The target is ribosomal protein S18-alanine N-acetyltransferase from Gammaproteobacteria. Its binding site spans helices, strands and the loops beside them, and the binder is a 122-residue nanobody.

Target sequence: MKNKIIFSKITDQDWPQIMAIEQQAYPNPWPLKIMLDCQQAGYQCIKGCYESSPQTILCYAFLMIGFEESNLLNISVNPNYQRQSIASQLLYRLLLISRINHAKQMWLEVRESNQPAIAMYEKHGFRRIGLRKNYYQYTTKHGTQVKEHAILMSKSIV

Starting binder: EVQLLESGGGEVQPGGSLRLSCAASGFTFSSSHMSWYRQAPGKQREWVSTINPDGRTFYAESVKGRFTISRDNAKNTLYLQMSSLRAEDTAVYYCAKASPSSHGVWGAPYSWGQGTLVTVKP

Backbone model:
Amino acid sequence: MKNKIIFSKITDQDWPQIMAIEQQAYPNPWPLKIMLDCQQAGYQCIKGCYESSPQTILCYAFLMIGFEESNLLNISVNPNYQRQSIASQLLYRLLLISRINHAKQMWLEVRESNQPAIAMYEKHGFRRIGLRKNYYQYTTKHGTQVKEHAILMSKSIV
Amino acid sequence: EVQLLESGGGEVQPGGSLRLSCAASGFTFSSSHMSWYRQAPGKQREWVSTINPDGRTFYAESVKGRFTISRDNAKNTLYLQMSSLRAEDTAVYYCAKASPSSHGVWGAPYSWGQGTLVTVKP
Repeated sequence: MKNKIIFSKITDQDWPQIMAIEQQAYPNPWPLKIMLDCQQAGYQCIKGCYESSPQTILCYAFLMIGFEESNLLNISVNPNYQRQSIASQLLYRLLLISRINHAKQMWLEVRESNQPAIAMYEKHGFRRIGLRKNYYQYTTKHGTQVKEHAILMSKSIV
Repeated sequence: EVQLLESGGGEVQPGGSLRLSCAASGFTFSSSHMSWYRQAPGKQREWVSTINPDGRTFYAESVKGRFTISRDNAKNTLYLQMSSLRAEDTAVYYCAKASPSSHGVWGAPYSWGQGTLVTVKP
């Protein structure tokens, strides 16, 4: 059975599903206002769906394209479809979008504790180039303060 | 508690220059990504430029080579030096602070200033 992922732009009817995924996936999720601001600012707001199930959002990403550079702001996979290949396919698509828009470098930041994401980025040729101490700060549902470093990563495109 | 106050807007002739400022308070400015956005009448808000805490800068294609973003961490102030201004640069310019998130965010707007109007006369 073919399980091809189709990537397309996020539309207004997608937001309830995207917000449910975001809230399920992260202890400190983006609020909807941030996502809408990205779309209003003209960022690449991309979703992925199986061709056989086009109403079910598997993944989404927010990518900022600047002059000769891109910035990956958010890449997320629906927790109910926990396959590493989904994130990799989306990342590959974002790299293609960046290349088509003449980006020579893609940048991102990632929580130090998110080792699966870091490993995926390294597999795709990203390198660690810096650290931002205590960049992530939030309070858990139990009232515990969390402070965590961000790893700054970058990949040359072409 | 985050406060962002833009200033320095005004009227200029084509080819002219302006320097915008954004006074920031209520957060640790030196560790924040800071951005400029603009919105022309009847158009979507548009990202203009970002400066990272380490001083690395990024620009939209439409302004690269004409605009320079900078920051003064001692004064908690963000700047945008605009030169070679064109009619299409007419807009309200907004200072923005990016919010931290659990999965790493560059340039995502979270807090906005009130804006400062730049008018380039036709």

Numbering is sequential along each chain and follows no antibody scheme. Every binding outcome, like every structure, comes from prediction rather than measurement. Each mutant is made from and compared with the template, the best design so far.

## Mutant 1: positions 101 and 105

Against the target, p.Ser101Thr/p.Val105Ile is predicted to perform worse than the template. In the starting CDR3, Ser101 rests against target Trp30 and hydrogen-bonds to it, while the Val105 backbone bonds to target Tyr135. Each replacement adds just one carbon, which may crowd the loop, but the mutant has no reliable pose to confirm this.

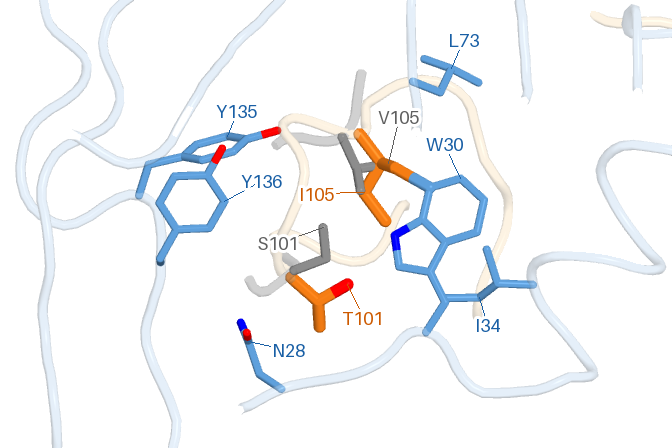
Replacements p.Ser101Thr/p.Val105Ile near target Trp30, Leu73 and Tyr135, with old side chains gray, new ones orange and target residues blue. Each close-up shows one of several predicted models, with close polar atoms joined by dashes; the description keeps to bonds found in a majority of the models.

## Mutant 2: positions 58 and 108

The pair p.Phe58Trp/p.Ala108Lys is a predicted loss for binding. Phe58 in CDR2 lies against target Glu69 and Trp107, and Ala108 in CDR3 grazes a largely nonpolar patch including target Trp30, Ile34 and Leu73. A larger ring or a long, charged chain could fit poorly, though the mutant cannot be placed with confidence.

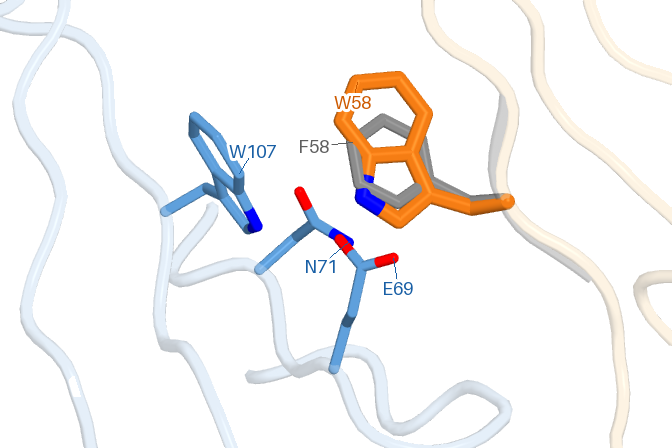
Replacement p.Phe58Trp, laid onto the template pose, beside target Glu69, Asn71 and Trp107.

## Mutant 3: positions 54 and 110

The p.Asp54Glu/p.Tyr110Asp mutant is predicted to bind far better. Asp54 in CDR2 scarcely reaches target Arg132, whereas glutamate, one methylene longer, forms a salt bridge with it. Binder Asp110 keeps the contact that tyrosine makes with target Ile34, and binder Pro100 now meets target Tyr135. The bridge is a plausible contributor, but neither replacement is tested alone. Both enter the template.

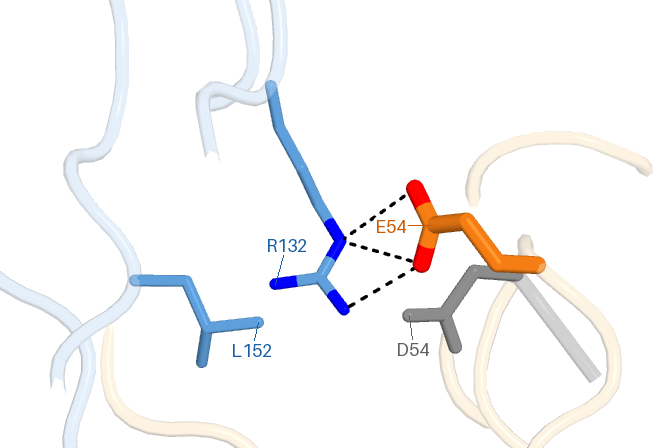
Replacement p.Asp54Glu beside target Arg132 and Leu152.

## Mutant 4: positions 58 and 102

In the prediction, p.Phe58Ile/p.Ser102Arg performs worse than the template. Binder Ile58 touches target Gly66 and Glu69 but lacks the ring's contact with Trp107. In CDR3, Arg102 gives up serine's hydrogen bonds to the target Asn28 backbone, and its own backbone bonds to target Arg111. The losses seem to outweigh that bond and new packing between binder Trp47 and target Tyr43.

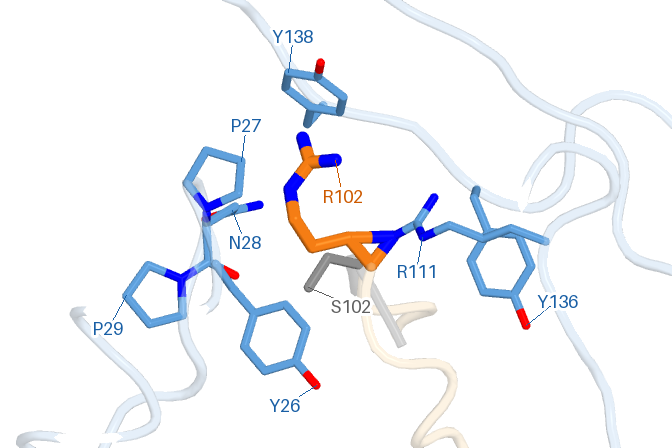
Replacement p.Ser102Arg among target Tyr26, Asn28, Arg111 and Tyr136.

## Mutant 5: positions 54 and 59

As modelled, p.Glu54His/p.Tyr59Phe is a large loss for binding. No dependable pose emerges, but histidine lacks the negative charge that pairs with target Arg132. Binder Tyr59 bonds to target Phe67 backbone to backbone, which phenylalanine could also do. Suspicion therefore falls on position 54, although the pair does not isolate it.

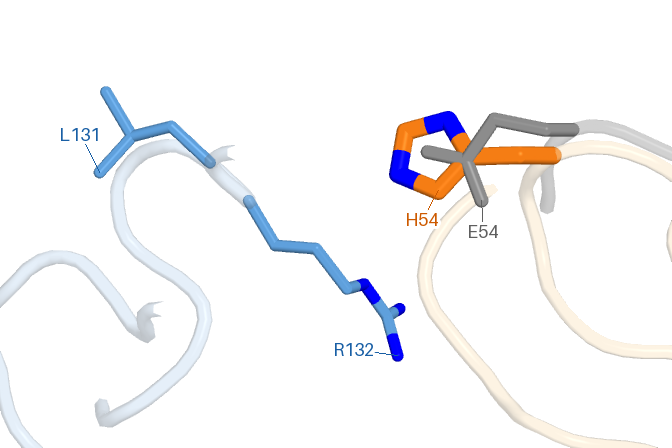
Replacement p.Glu54His next to target Leu131 and Arg132.

## Mutant 6: positions 33 and 109

The p.His33Leu/p.Pro109Leu mutant is expected to bind far worse. His33 in CDR1 hydrogen-bonds to target Glu109 and Tyr135, which a leucine side chain cannot do. Binder Pro109 only brushes the target around Ile34 and Asp37, but its ring may shape CDR3. Either replacement could be responsible, and the mutant's placement is uncertain.

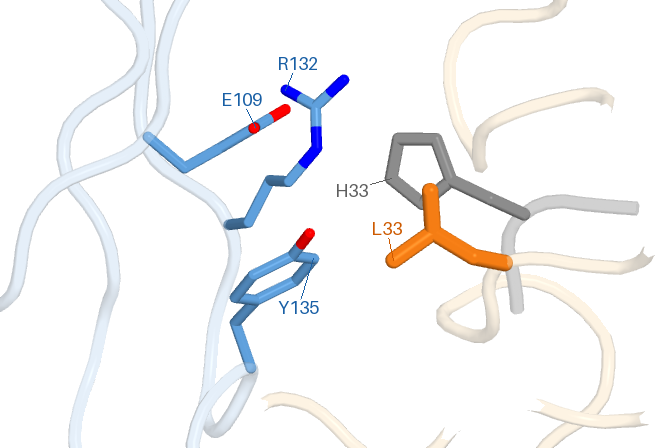
Replacement p.His33Leu with target Glu109, Arg132 and Tyr135.

## Mutant 7: positions 104 and 109

Against the target, p.Gly104Ala/p.Pro109Leu is computed to perform far worse than the template. The backbone of binder Gly104 hydrogen-bonds to target Tyr136, and even a methyl group might obstruct that approach. With binder Pro109 also replaced and no trustworthy pose, the cause stays open.

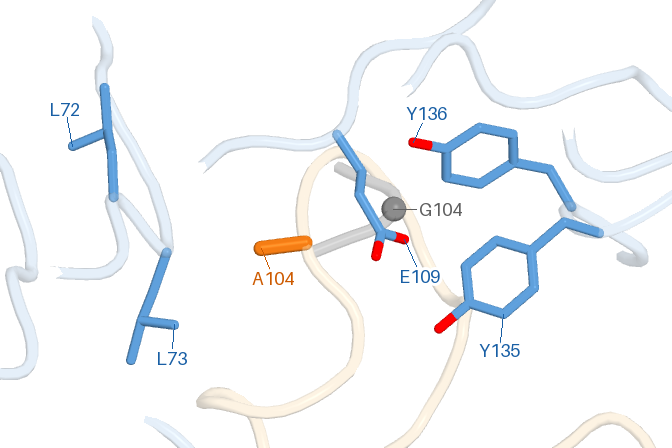
Replacement p.Gly104Ala, laid onto the template pose, near target Leu73, Glu109 and Tyr136.

## Mutant 8: positions 101 and 102

The pair p.Ser101Lys/p.Ser102Tyr is a predicted gain for binding. The two positions effectively trade partners. Lys101 leaves target Trp30 and bonds through its backbone to Asn28, while Tyr102 leaves target Asn28 to lie against Trp30, Pro31 and Ile34, a nonpolar surface suited to a ring.

Binder His103 loses its hydrogen bond to target Asn74 but gains packing and a backbone bond with Asn28. Binder Gln44 gains a bond to the target Gln40 backbone, and binder Val105 loses contact with target Leu73. The benefit may lie in this whole rearrangement, and both replacements are carried forward.

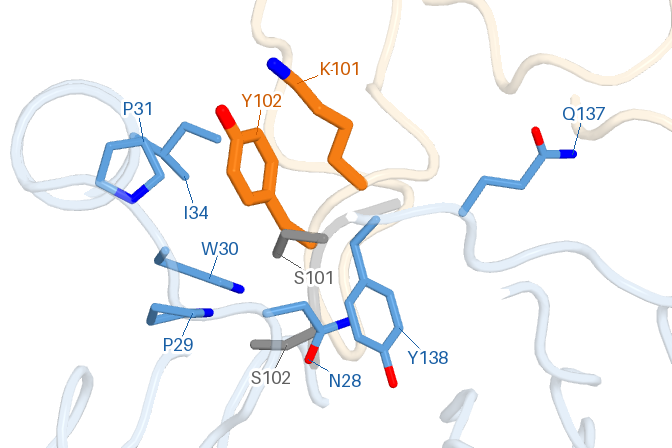
Replacements p.Ser101Lys/p.Ser102Tyr beside target Asn28, Trp30, Pro31 and Ile34.

## Mutant 9: positions 56 and 104

The p.Arg56Val/p.Gly104Ile mutant is predicted to bind far worse. Arg56 in CDR2 forms a salt bridge with target Glu69 and leans on Trp107. Valine is uncharged and probably too short to reach, while isoleucine adds branched bulk where the binder backbone meets target Tyr136. The complex is too uncertain to separate these effects.

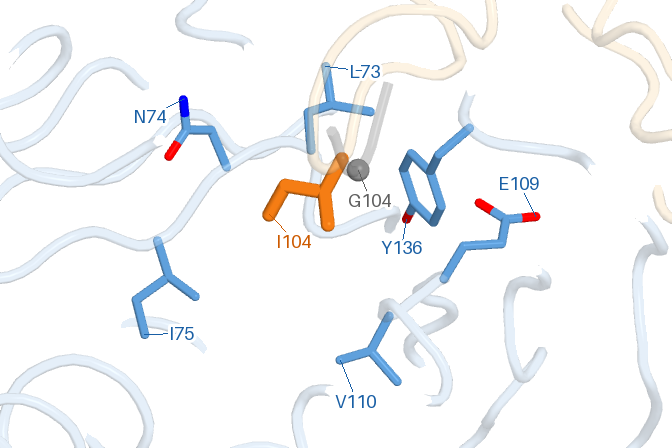
Replacement p.Gly104Ile among target Leu73, Asn74, Glu109 and Tyr136.

## Mutant 10: position 58

As modelled, p.Phe58Tyr performs far worse than the template. The ring still touches target Glu69 but no longer Trp107, and binder Gln44 loses its bond to target Gln40. Only a hydroxyl is added, which suggests that this spot tolerates little extra length or polarity.

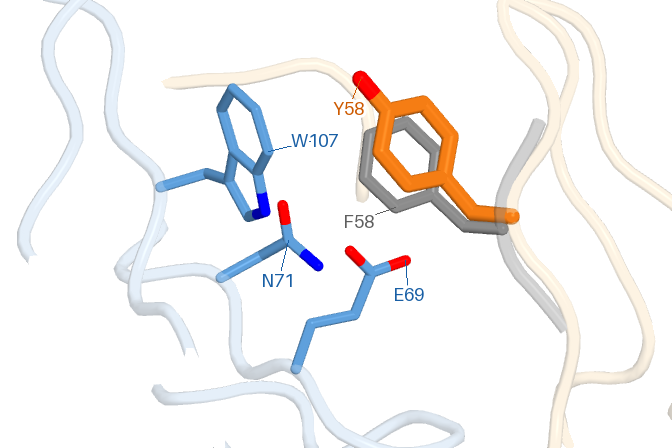
Replacement p.Phe58Tyr beside target Glu69, Asn71 and Trp107.

## Mutant 11: position 33

On its own, p.His33Leu is a large predicted loss for binding. The mutant has no reliable pose even with binder Pro109 intact, so this replacement is damaging by itself. The likely reason is the removal of histidine's hydrogen bonds to target Glu109 and Tyr135.

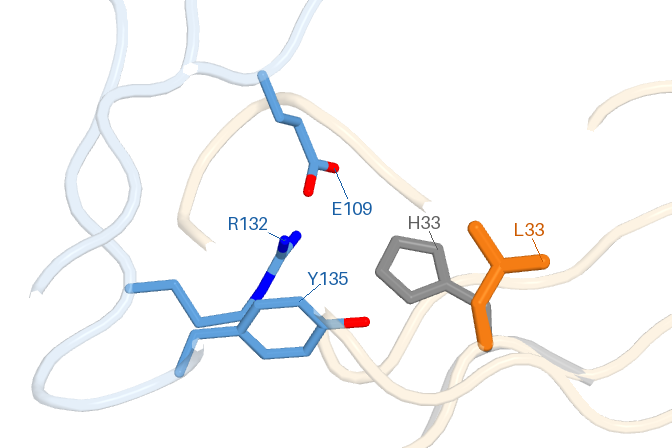
Replacement p.His33Leu, laid onto the template pose, with target Glu109, Arg132 and Tyr135.

## Mutant 12: positions 99 and 109

The p.Ser99Val/p.Pro109Asn mutant is expected to bind far worse. Binder Ser99 only skims target Tyr135, and binder Pro109 is similarly marginal at target Ile34 and Asp37. These contacts do not explain the result, and the mutant cannot be positioned reliably. An altered CDR3 conformation is one possibility.

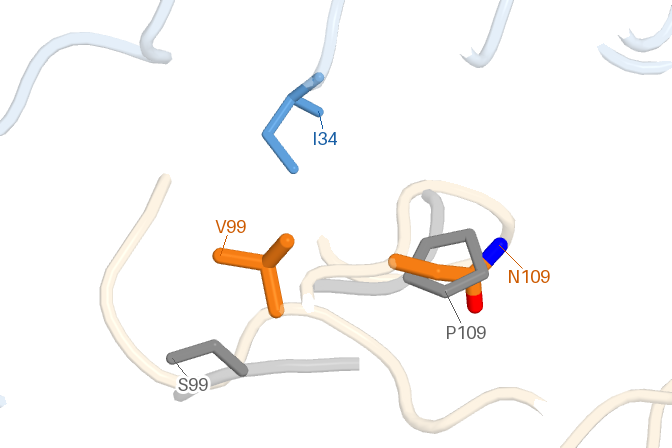
Replacements p.Ser99Val/p.Pro109Asn with target Ile34.

## Mutant 13: position 56

Against the target, p.Arg56Ser is predicted to perform far worse than the template. Serine has neither arginine's charge for target Glu69 nor its length for lying along target Trp107. Without a credible pose, this mutant does not show which matters more.

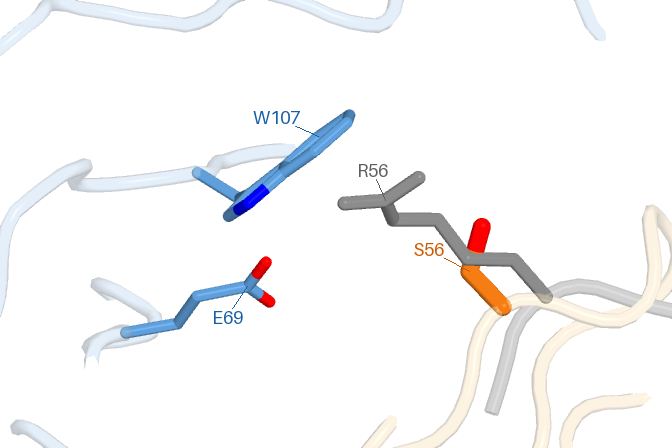
Replacement p.Arg56Ser near target Glu69 and Trp107.

## Mutant 14: position 100

The replacement p.Pro100Gly is a computed gain for binding. Proline's packing against target Tyr135 gives way to a backbone hydrogen bond, and the backbone bond to target Gln137 persists. The backbone of binder Ala98 now bonds to target Tyr135 too. Binder Val105 shifts from target Trp30 to Leu73 and Glu109, while binder Trp106 loses contact with the latter. Glycine offers flexibility and an amide hydrogen that proline lacks, which may let CDR3 settle more favorably. It joins the template.

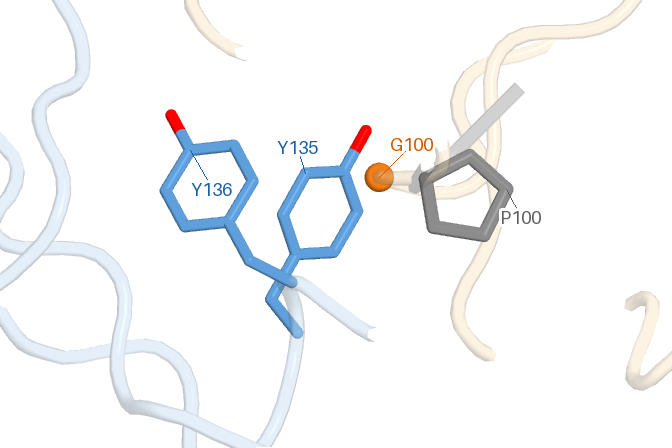
Replacement p.Pro100Gly beside target Tyr135 and Tyr136.

## Mutant 15: position 98

The p.Ala98Phe mutant is predicted to bind worse. The backbone bond to target Tyr135 disappears, and the ring finds no lasting partner on the target. New contacts from binder His33 to target Arg132, and from binder Ala108 to target Ile34, apparently do not compensate.

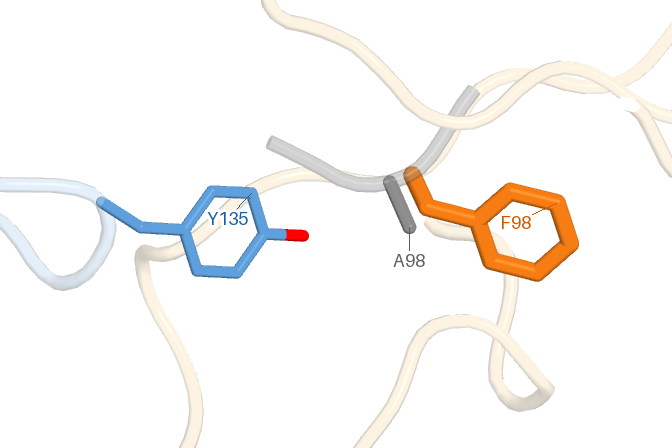
Replacement p.Ala98Phe near target Tyr135.

## Mutant 16: position 56

In the prediction, p.Arg56Trp performs on par with the template, which stays unchanged. In this template, binder Arg56 rests on target Trp107 without the earlier salt bridge. Tryptophan keeps that contact and adds target Ile129 and Leu152. Together with the serine and valine mutants, this suggests that reach and packing matter more here than charge.

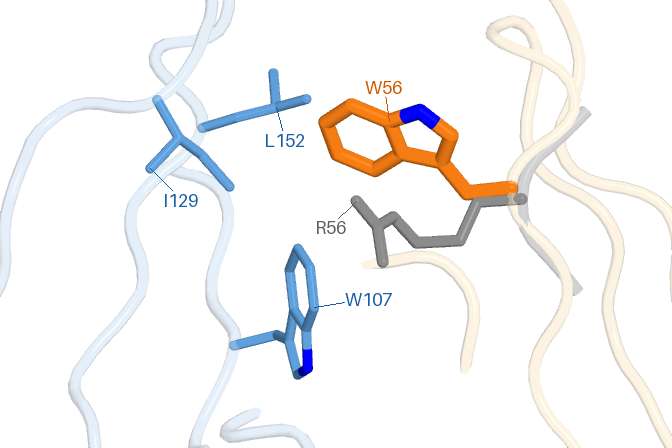
Replacement p.Arg56Trp against target Trp107, Ile129 and Leu152.

## The resulting design and the target's preferences

The best design overall is mutant 14, which carries p.Asp54Glu/p.Pro100Gly/p.Ser101Lys/p.Ser102Tyr/p.Tyr110Asp. It is predicted to bind far better than the start, with a confidently modelled interface.

Final binder: EVQLLESGGGEVQPGGSLRLSCAASGFTFSSSHMSWYRQAPGKQREWVSTINPEGRTFYAESVKGRFTISRDNAKNTLYLQMSSLRAEDTAVYYCAKASGKYHGVWGAPDSWGQGTLVTVKP

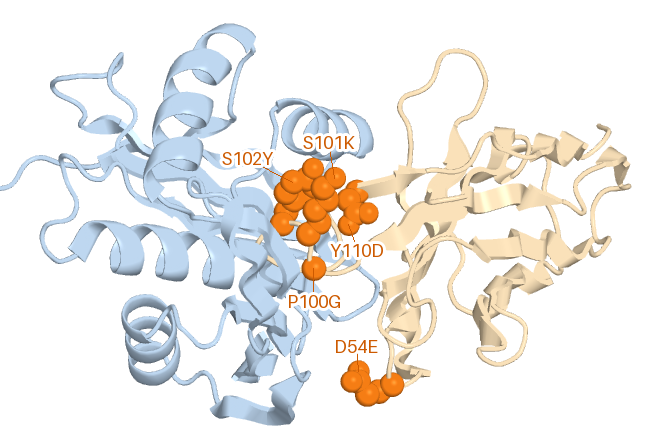
The final complex, with the target pale blue, the binder pale orange and side chains that differ from the start as orange spheres.

In CDR1 and CDR2, the predictions favor histidine at 33 to hydrogen-bond with target Glu109 and Tyr135, and phenylalanine at 58 with a large side chain at 56 to cover target Trp107. Paired replacements also support glutamate at 54, long enough to bridge to target Arg132.

In CDR3, they favor glycine at 100 for backbone bonding to target Tyr135, and Lys101 together with Tyr102, whose ring covers target Trp30, Pro31 and Ile34. Binder His103 and Trp106 and framework residues such as Tyr37, Arg45 and Trp47 also carry the interface, but no mutant tests them.

The predictions argue against leucine at binder position 33, a short side chain at 56, even an added hydroxyl at 58, and a bulky ring at 98. Binder Gly104 and Pro109 appear best retained, although that evidence comes only from paired replacements.